# Substitutions in a nanobody modelled against TusB/DsrH

## The starting design

The starting design is a 112-residue nanobody (VHH) directed at the sulfur relay protein TusB/DsrH from Halieaceae. All structures and binding effects described here are computed, and however reasonable they look, none has been measured.

Target sequence: MLLHTLNAGSSTDSFRDCLRSSQSGDAIVLLGDGVYCALANSAARQALDDCPARLLALASDVFAAGIADRVGDVALIDMDAFVALSEFYPRQLAWY

Starting nanobody: EVQLVESGGGLVQAGGSLRLSCVASGIDLEDDIMAWYRQPPGNERDWVATILRGHTSSADSVKGRFTVSRDNAKNTLYLQMNSLEPEDTATYYCWDIDNNIWGQGTLVTVSS

Predicted complex (target, then binder):
């Protein structure tokens, strides 16, 4: 079970590799520039929704990007919840 | 059949309080990541709060006024809403993120 953090846009190798590496039981947390991948009705969002990993996004980065009203129904967590989530995954991959 | 059923909504005056419940049947909520969302009249759904086991996250607009809790013995998620304002008027939904199941919603109306 892996926790993926995705800090990269949908046109990057990191985005593609993160999605290809994800498995059932994994989580993907969007943060930094990665939050734009959550935009509703985008190809990136469809690809993320088709992934077996659960999808979350760091709330502070979503709001800082000004897209909170455009990401639809994506699970948002603050930094404290992100740290708590990370404690349940013994292995983590950072994609940037 | 797997269901989430919200209750506790109603009409309340500004400054008042309500406690919403979301009761699960057909699944155990246990360690599931759960969220509350709300849909104001004529608008899209807005994130309210997320609970991840014992950790909670909430939108800045409700922070300090709304508290999320979970009682696994009753298989129930709660939203305690204090200091309600007319801008809190919405249909409130619970969402089990791990199972991707939404409740049908409960209407909260806050009068000025």
């Amino acid at each position: 079970m892996l926790l993926h953090t995705l800090n990269a846009g949908s046109s990057t190798d990191s985005f593609r590799d993160c999605l290809r590496s994800s498995q059932s039981g994994d989580a993907i947390v969007l943060l930094g520039d990665g939050v734009y991948c959550a935009l509703a009705n985008s190809a990136a969002r469809q690809a993320l929704d088709d992934c077996p990993a659960r999808l979350l996004a760091l709330a502070s980065d979503v709001f800082a990007a000004g897209i909170a009203d455009r990401v639809g129904d994506v699970a948002l967590i603050d930094m404290d919840a992100f740290v708590a989530l990370s404690e349940f995954y013994p292995r983590q991959l950072a994609w940037y | 059949e797997v269901q989430l059923v919200e209750s506790g909504g109603g009409l309340v005056q500004a400054g008042g309080s309500l406690r919403l419940s979301c009761v699960a049947s057909g699944i155990d909520l246990e360690d599931d990541i759960m969220a509350w969302y709300r849909q104001p009249p004529g608008n899209e759904r807005d994130w309210v709060a997320t609970i991840l086991r014992g950790h909670t996250s909430s939108a800045d607009s409700v922070k300090g006024r709304f508290t999320v809790s979970r009682d696994n013995a009753k298989n129930t998620l709660y939203l305690q809403m204090n200091s309600l304002e007319p801008e809190d008027t919405a249909t409130y939904y619970c969402w089990d993120i791990d199972n991707n199941i939404w409740g049908q919603g409960t209407l909260v109306t806050v009068s000025s």

Numbering is sequential along each chain and follows no antibody scheme.

The nanobody's framework lies along a target loop. Its Tyr37 hydrogen bonds to the backbone of target Val74, Arg45 forms a salt bridge with target Asp73, Trp102 rests on that same aspartate, and Trp47 covers target Ala59, Phe63 and Leu76. CDR2 follows the loop from target Leu76 to Asp78 and reaches the helical residues Ala84, Leu85 and Phe88. CDR1 and CDR3 meet at target Arg54, with CDR3 also spanning target Asp73 to Ala75.

Each mutant is made from, and compared with, the baseline, meaning the best design up to that point.

## I33S

I33S, in CDR1, is expected to hurt binding severely. Nanobody Ile33 lies against Arg54 on a target strand, and with serine the complex cannot be placed reliably. The loss of nonpolar bulk beside the long arginine side chain is a plausible cause.

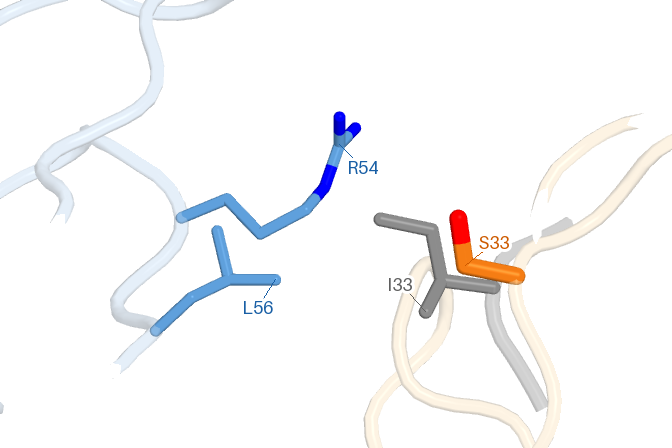
I33S near target Arg54 and Leu56, with the old side chain in gray, the new one in orange and target residues in blue. Here and below, any dashes link polar atoms that lie close in one sampled model; the description keeps to bonds found in a majority of the models.

## S57N

The CDR2 mutant S57N greatly underperforms in silico. Nanobody Ser57 sits against target Ile77 and Asp78, hydrogen bonding to the backbone and side chain of the aspartate. Asparagine yields no dependable binding mode, perhaps because its amide needs more room than a hydroxyl.

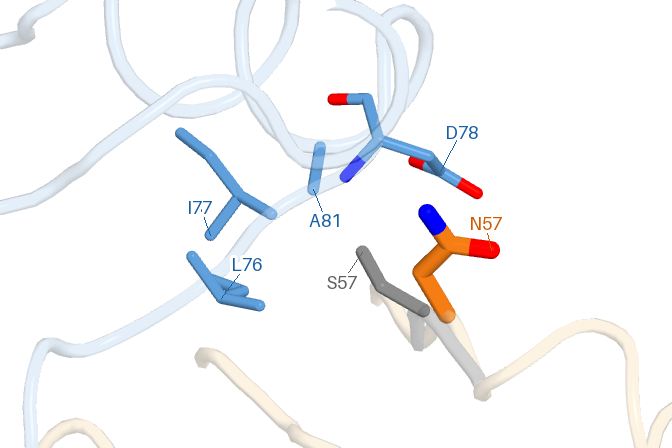
S57N laid onto the baseline pose, with target Leu76, Ile77, Asp78 and Ala81.

## R53Y

R53Y, also in CDR2, outperforms the baseline in silico. Nanobody Arg53 contacts only target Phe88, whereas tyrosine adds packing on target Leu85 and a hydrogen bond to target Arg54. The ring probably suits the hydrophobic helix surface, and the substitution also removes a positive charge near the target's arginine. R53Y enters the baseline.

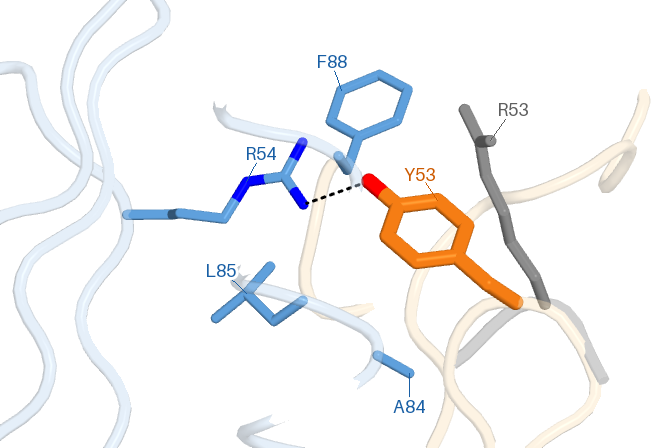
R53Y among target Arg54, Ala84, Leu85 and Phe88.

## S57Y

A large loss in binding is expected from S57Y. Where nanobody Ser57 nestles against target Ile77 and Asp78, tyrosine leaves the model without a trustworthy arrangement. Its hydroxyl, at the far end of a ring, is unlikely to reach the serine's partners.

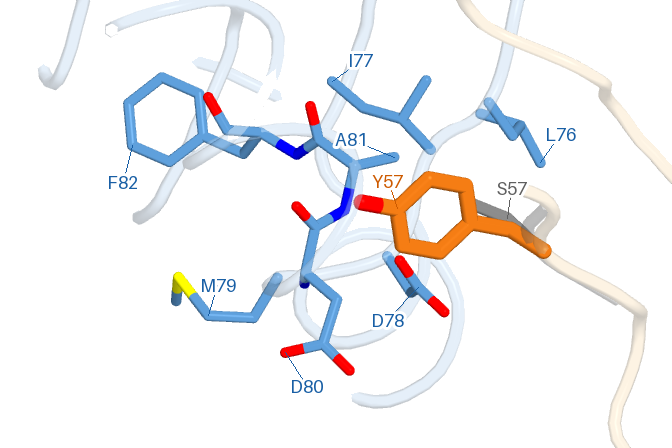
S57Y laid onto the baseline pose, with target Leu76 through Phe82.

## Y53E

Y53E falls far short of the baseline in silico. Nanobody Glu53 only grazes target Phe88, giving up the tyrosine's packing on target Leu85 and its hydrogen bond to target Arg54. No salt bridge to that arginine appears, and a carboxylate is presumably a poor cover for the hydrophobic helix.

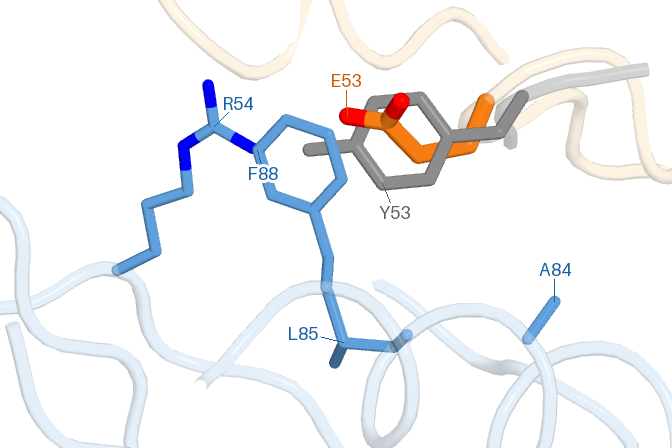
Y53E beside target Arg54, Ala84, Leu85 and Phe88.

## S57T

S57T is expected to hurt considerably. Nanobody Thr57 keeps the serine's packing on target Ile77 and Asp78 and its hydrogen bonds to Asp78, so the contacts do not explain the result. The added methyl group may strain a close fit.

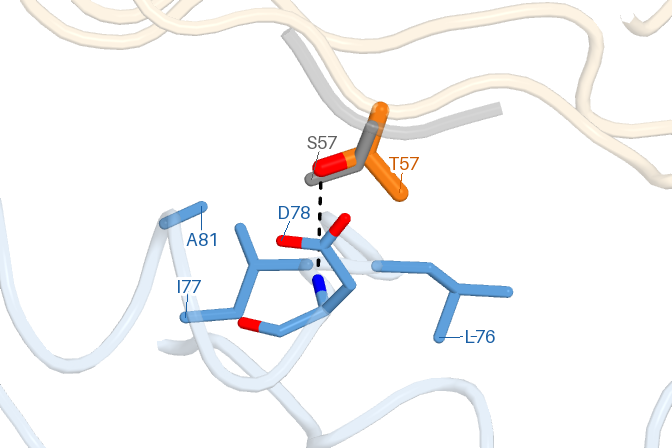
S57T with target Leu76, Ile77, Asp78 and Ala81.

## H55F/S57L

The double mutant H55F/S57L underperforms by a wide margin in silico. In the baseline, nanobody His55 rests on target Ala84 and Ser57 bonds to target Asp78; the mutant has no well-defined placement. Both new side chains are larger and unable to hydrogen bond, but their effects cannot be separated.

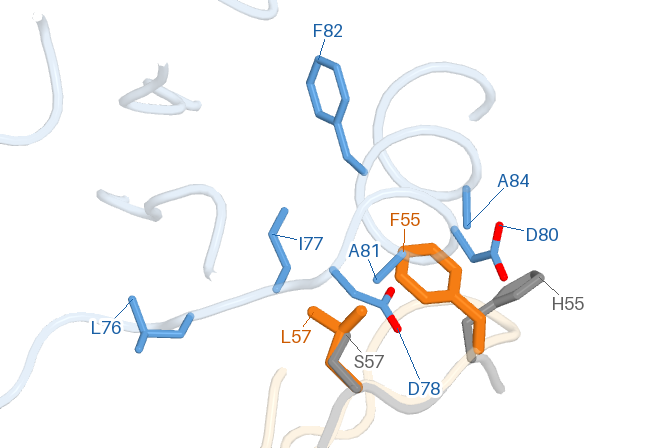
H55F/S57L laid onto the baseline pose, with target residues including Ile77, Asp78, Ala81 and Ala84.

## S57D/D98L

Together, S57D and the CDR3 substitution D98L are expected to hurt badly. No reliable complex emerges. Nanobody Asp57 would bring a negative charge to target Asp78 in place of the serine's hydroxyl, while Leu98 cannot form the salt bridge that Asp98 makes with target Arg54. Either could be responsible.

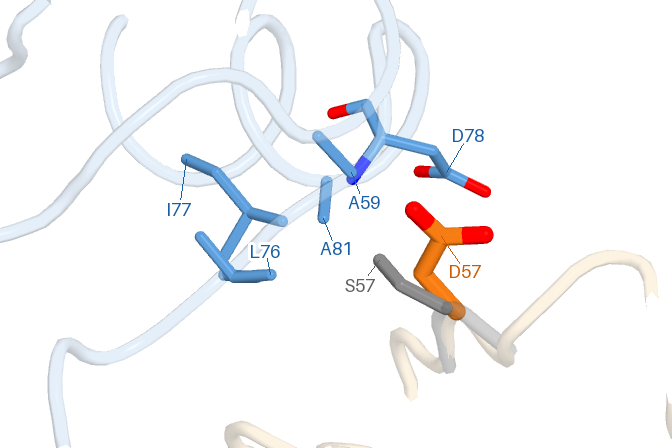
S57D from the double mutant, laid onto the baseline pose, with target Ala59, Leu76, Ile77, Asp78 and Ala81.

## H55W

H55W heavily underperforms the baseline in silico. Nanobody His55 lies on target Ala84, and with tryptophan the binding mode becomes uncertain. The indole may be too large to sit so close to the helix.

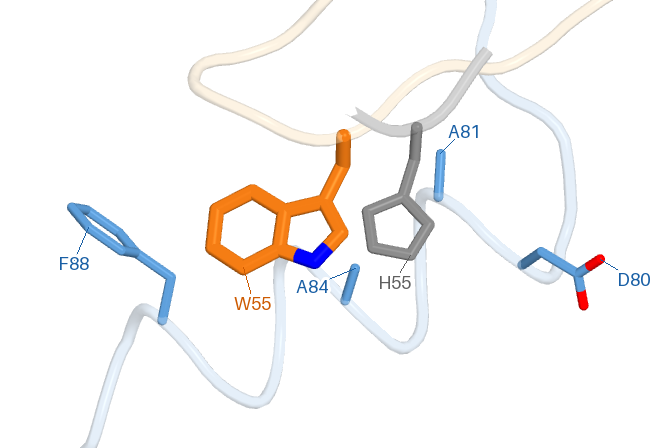
H55W near target Asp80, Ala81, Ala84 and Phe88.

## L52R

In CDR2, L52R is expected to do substantial harm to binding. Nanobody Leu52, which in this baseline contacts target Ala84 and Leu85, gives way to a long, charged side chain, and the model finds no convincing fit. Such a group is probably hard to accommodate against this nonpolar patch.

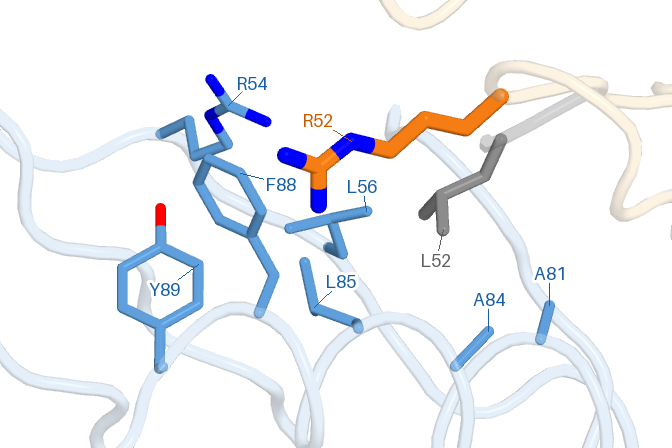
L52R laid onto the baseline pose, with target residues including Arg54, Ala84, Leu85 and Phe88.

## Y53T

In silico, Y53T underperforms sharply. Nanobody Thr53 still meets target Phe88 but loses target Leu85 and the hydrogen bond to target Arg54, and neighbouring Leu52 comes away from target Ala84. Threonine seems too short to link helix and strand as tyrosine does.

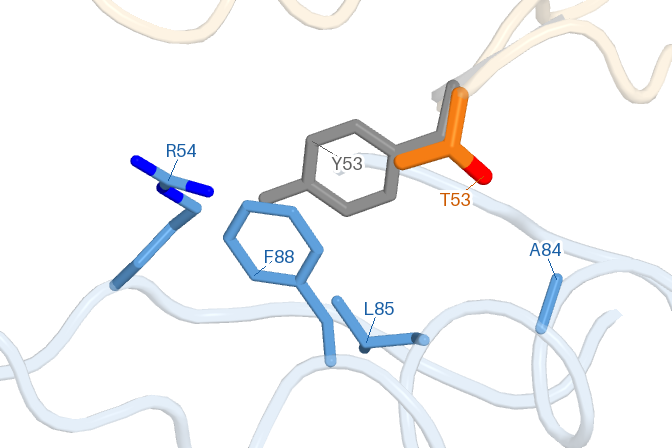
Y53T with target Arg54, Ala84, Leu85 and Phe88.

## I97L

The CDR3 substitution I97L is expected to help. Nanobody Ile97 rests on Ala75 in the target loop, while leucine instead contacts Leu56 on the target strand. With size unchanged, branching farther from the backbone may let it reach a larger hydrophobic partner. The baseline becomes R53Y/I97L.

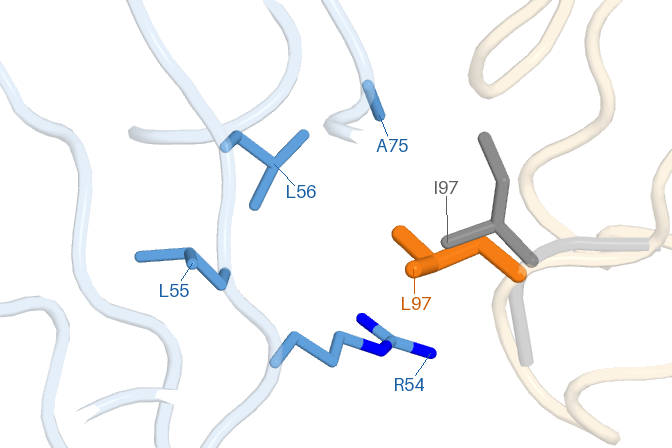
I97L near target Arg54, Leu55, Leu56 and Ala75.

## I33S in the R53Y/I97L background

On this baseline, I33S again underperforms greatly in silico. Nanobody Ser33 hydrogen bonds to target Arg54 instead of packing on it, and Leu97 picks up target Ala75. These gains apparently do not replace the isoleucine's nonpolar surface.

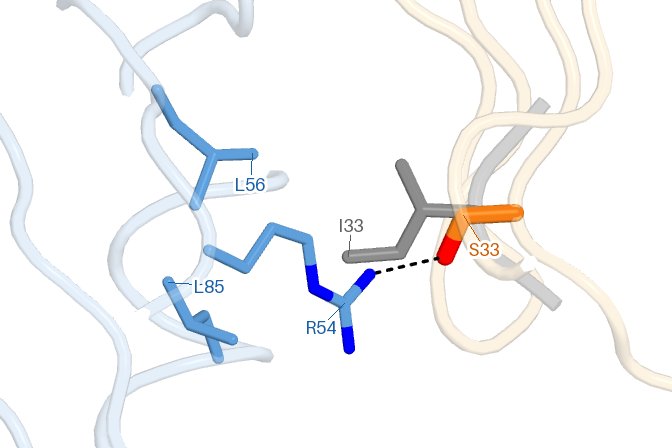
I33S with target Arg54, Leu56 and Leu85.

## S57E

S57E is expected to hurt binding markedly. The hydrogen bonds from nanobody Ser57 to target Asp78 give way to a complex that cannot be modelled with confidence. Glutamate may repel the aspartate, although the poor showing of neutral replacements suggests that size matters too.

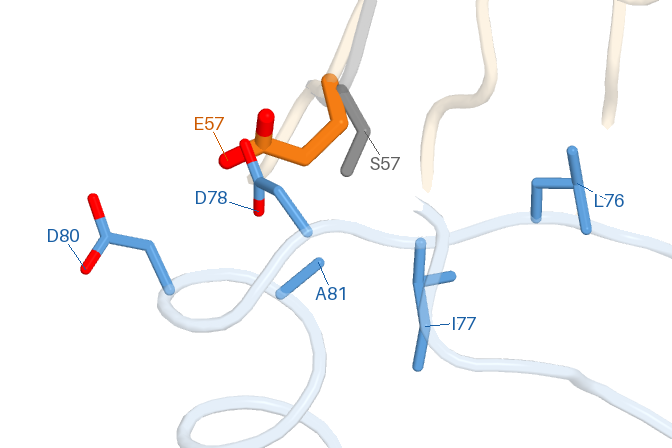
S57E laid onto the baseline pose, with target Leu76, Ile77, Asp78, Asp80 and Ala81.

## T56H

The CDR2 mutant T56H underperforms in silico. Threonine and histidine alike only brush target Asp78, and the one change elsewhere is that nanobody Leu97 gains target Ala75. The contacts offer no clear reason for the decline.

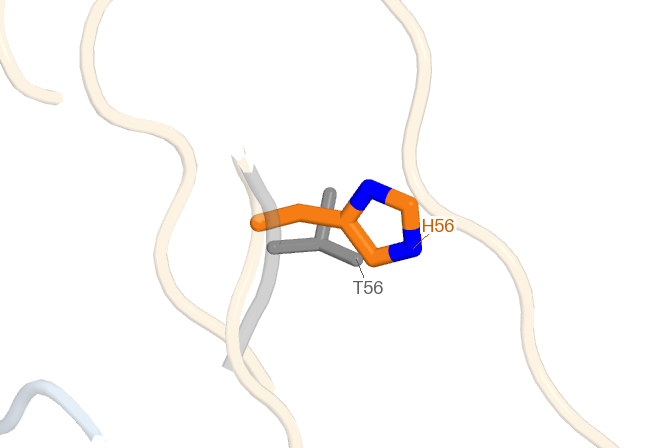
T56H, with no target residue close enough to be drawn.

## L52S

L52S performs about level with the baseline in silico. Nanobody Ser52 loses the leucine's packing on target Ala84 and Leu85 and only skims target Ile77 and Ala81, while nanobody Ile33 shifts from target Arg54 to Leu56. The leucine's bulk thus appears dispensable, but with no gain from serine, Leu52 stays.

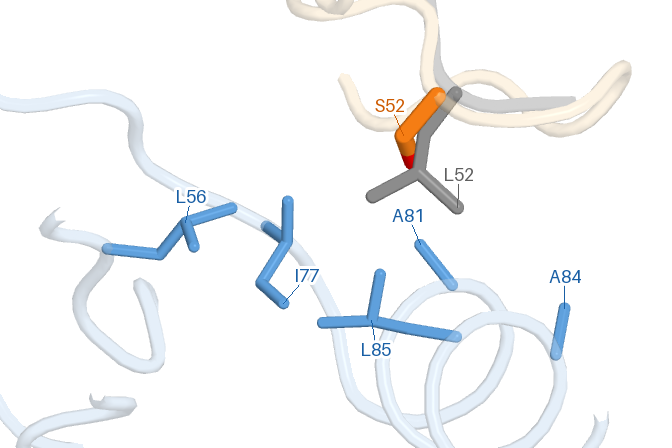
L52S among target Leu56, Ile77, Ala81, Ala84 and Leu85.

## L97G/D98Y

A steep drop in binding is expected for L97G/D98Y. The pair removes the nanobody side chain that contacts target Leu56 and the charge that pairs with target Arg54, and no credible complex results. Glycine may also loosen CDR3, but neither substitution can be blamed individually.

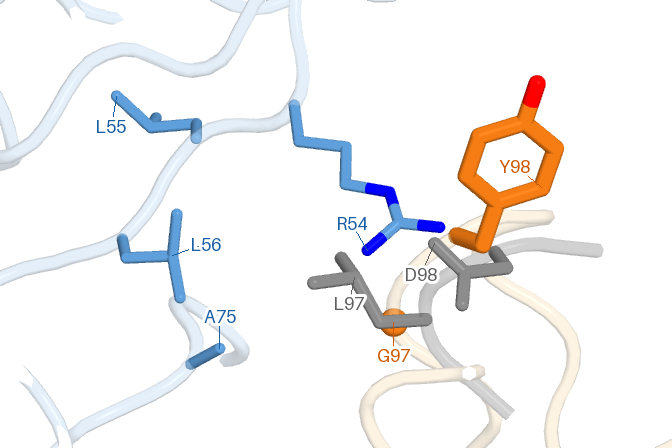
L97G/D98Y near target Arg54, Leu55, Leu56 and Ala75.

## Y53K

Y53K is expected to hurt. Like the original arginine, nanobody Lys53 contacts target Phe88 but lacks the tyrosine's contacts with target Leu85 and Arg54. Its long aliphatic stem may partly stand in for the ring, which would fit a milder loss than with glutamate or threonine.

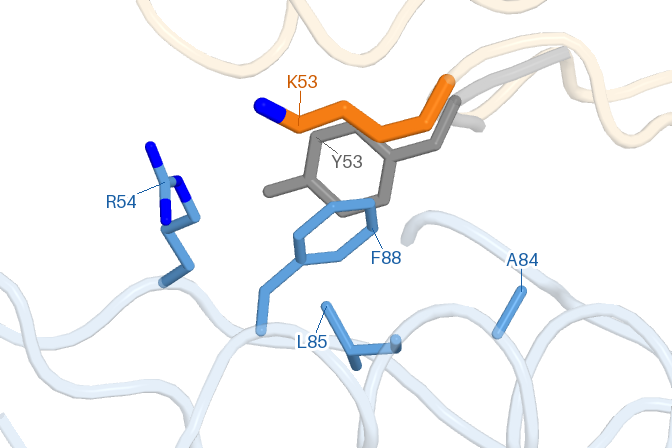
Y53K beside target Arg54, Ala84, Leu85 and Phe88.

## L52V/L97R

L52V/L97R outperforms the baseline in silico. Nanobody Val52 keeps target Leu85 but releases Ala84. Nanobody Arg97 leaves target Leu56 to lie against Arg54 and Ala75, and nanobody Ile33 gains Leu56. Arginines can stack despite their like charges, and the adjacent nanobody Asp98 may ease the repulsion. Neither substitution is tested alone, so the gain belongs to the pair, and both are kept.

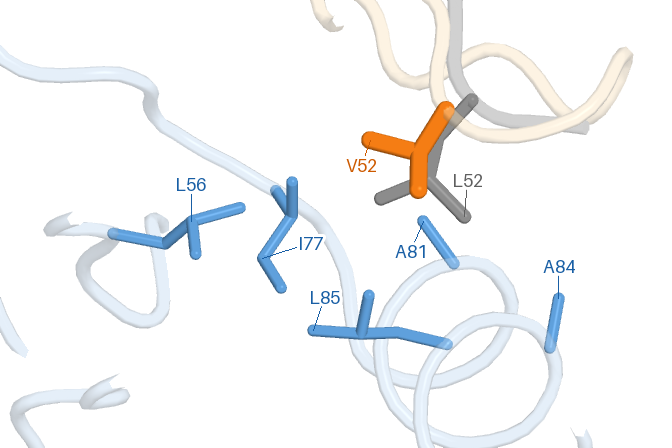
L52V from the double mutant, with target Leu56, Ile77, Ala81, Ala84 and Leu85.

## The resulting design

The best design overall is L52V/R53Y/L97R, with arginine where the starting design has Ile97. It far outperforms the start in silico, and its interface is predicted with confidence. Nanobody His55 now lies along target Asp80, Ala81 and Ala84 and hydrogen bonds to the Ala81 backbone, while the salt bridge from nanobody Arg45 no longer appears.

Final nanobody: EVQLVESGGGLVQAGGSLRLSCVASGIDLEDDIMAWYRQPPGNERDWVATIVYGHTSSADSVKGRFTVSRDNAKNTLYLQMNSLEPEDTATYYCWDRDNNIWGQGTLVTVSS

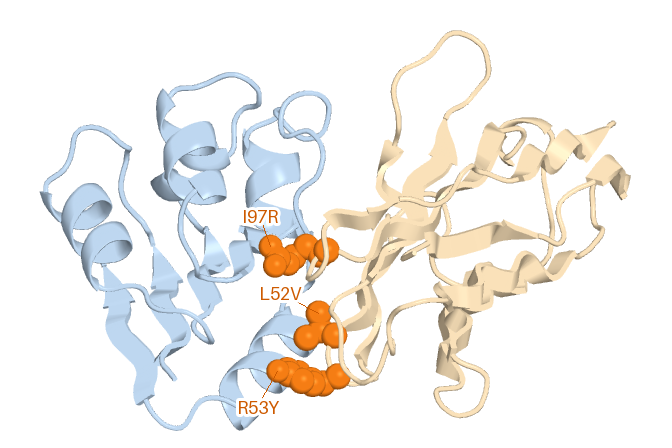
The whole final complex, with the target in pale blue, the nanobody in pale orange and side chains that differ from the start as orange spheres.

## What the predictions favor for this target

Around target Arg54, the predictions favor nonpolar bulk at nanobody position 33 and a tyrosine at 53 that also covers target Leu85 and Phe88. Nanobody Asp98 supplies a salt bridge here, although it is only ever replaced in double mutants. At position 97, leucine is preferred to isoleucine, and arginine does well alongside Val52.

At target Ile77 and Asp78, the predictions favor serine at nanobody position 57, where every replacement tried is larger and fares far worse. Along the target helix, they favor histidine at 55 and a small or medium uncharged side chain at 52. Nanobody Tyr37 and Thr50 bond to the backbone of the target loop, and Trp47, Trp95 and Trp102 pack along it, but their importance is not tested by substitution.

The changes to avoid in the nanobody, by these predictions, are serine at 33, arginine at 52, a short or charged side chain at 53, tryptophan at 55, histidine at 56 and any added bulk at 57, even a methyl group.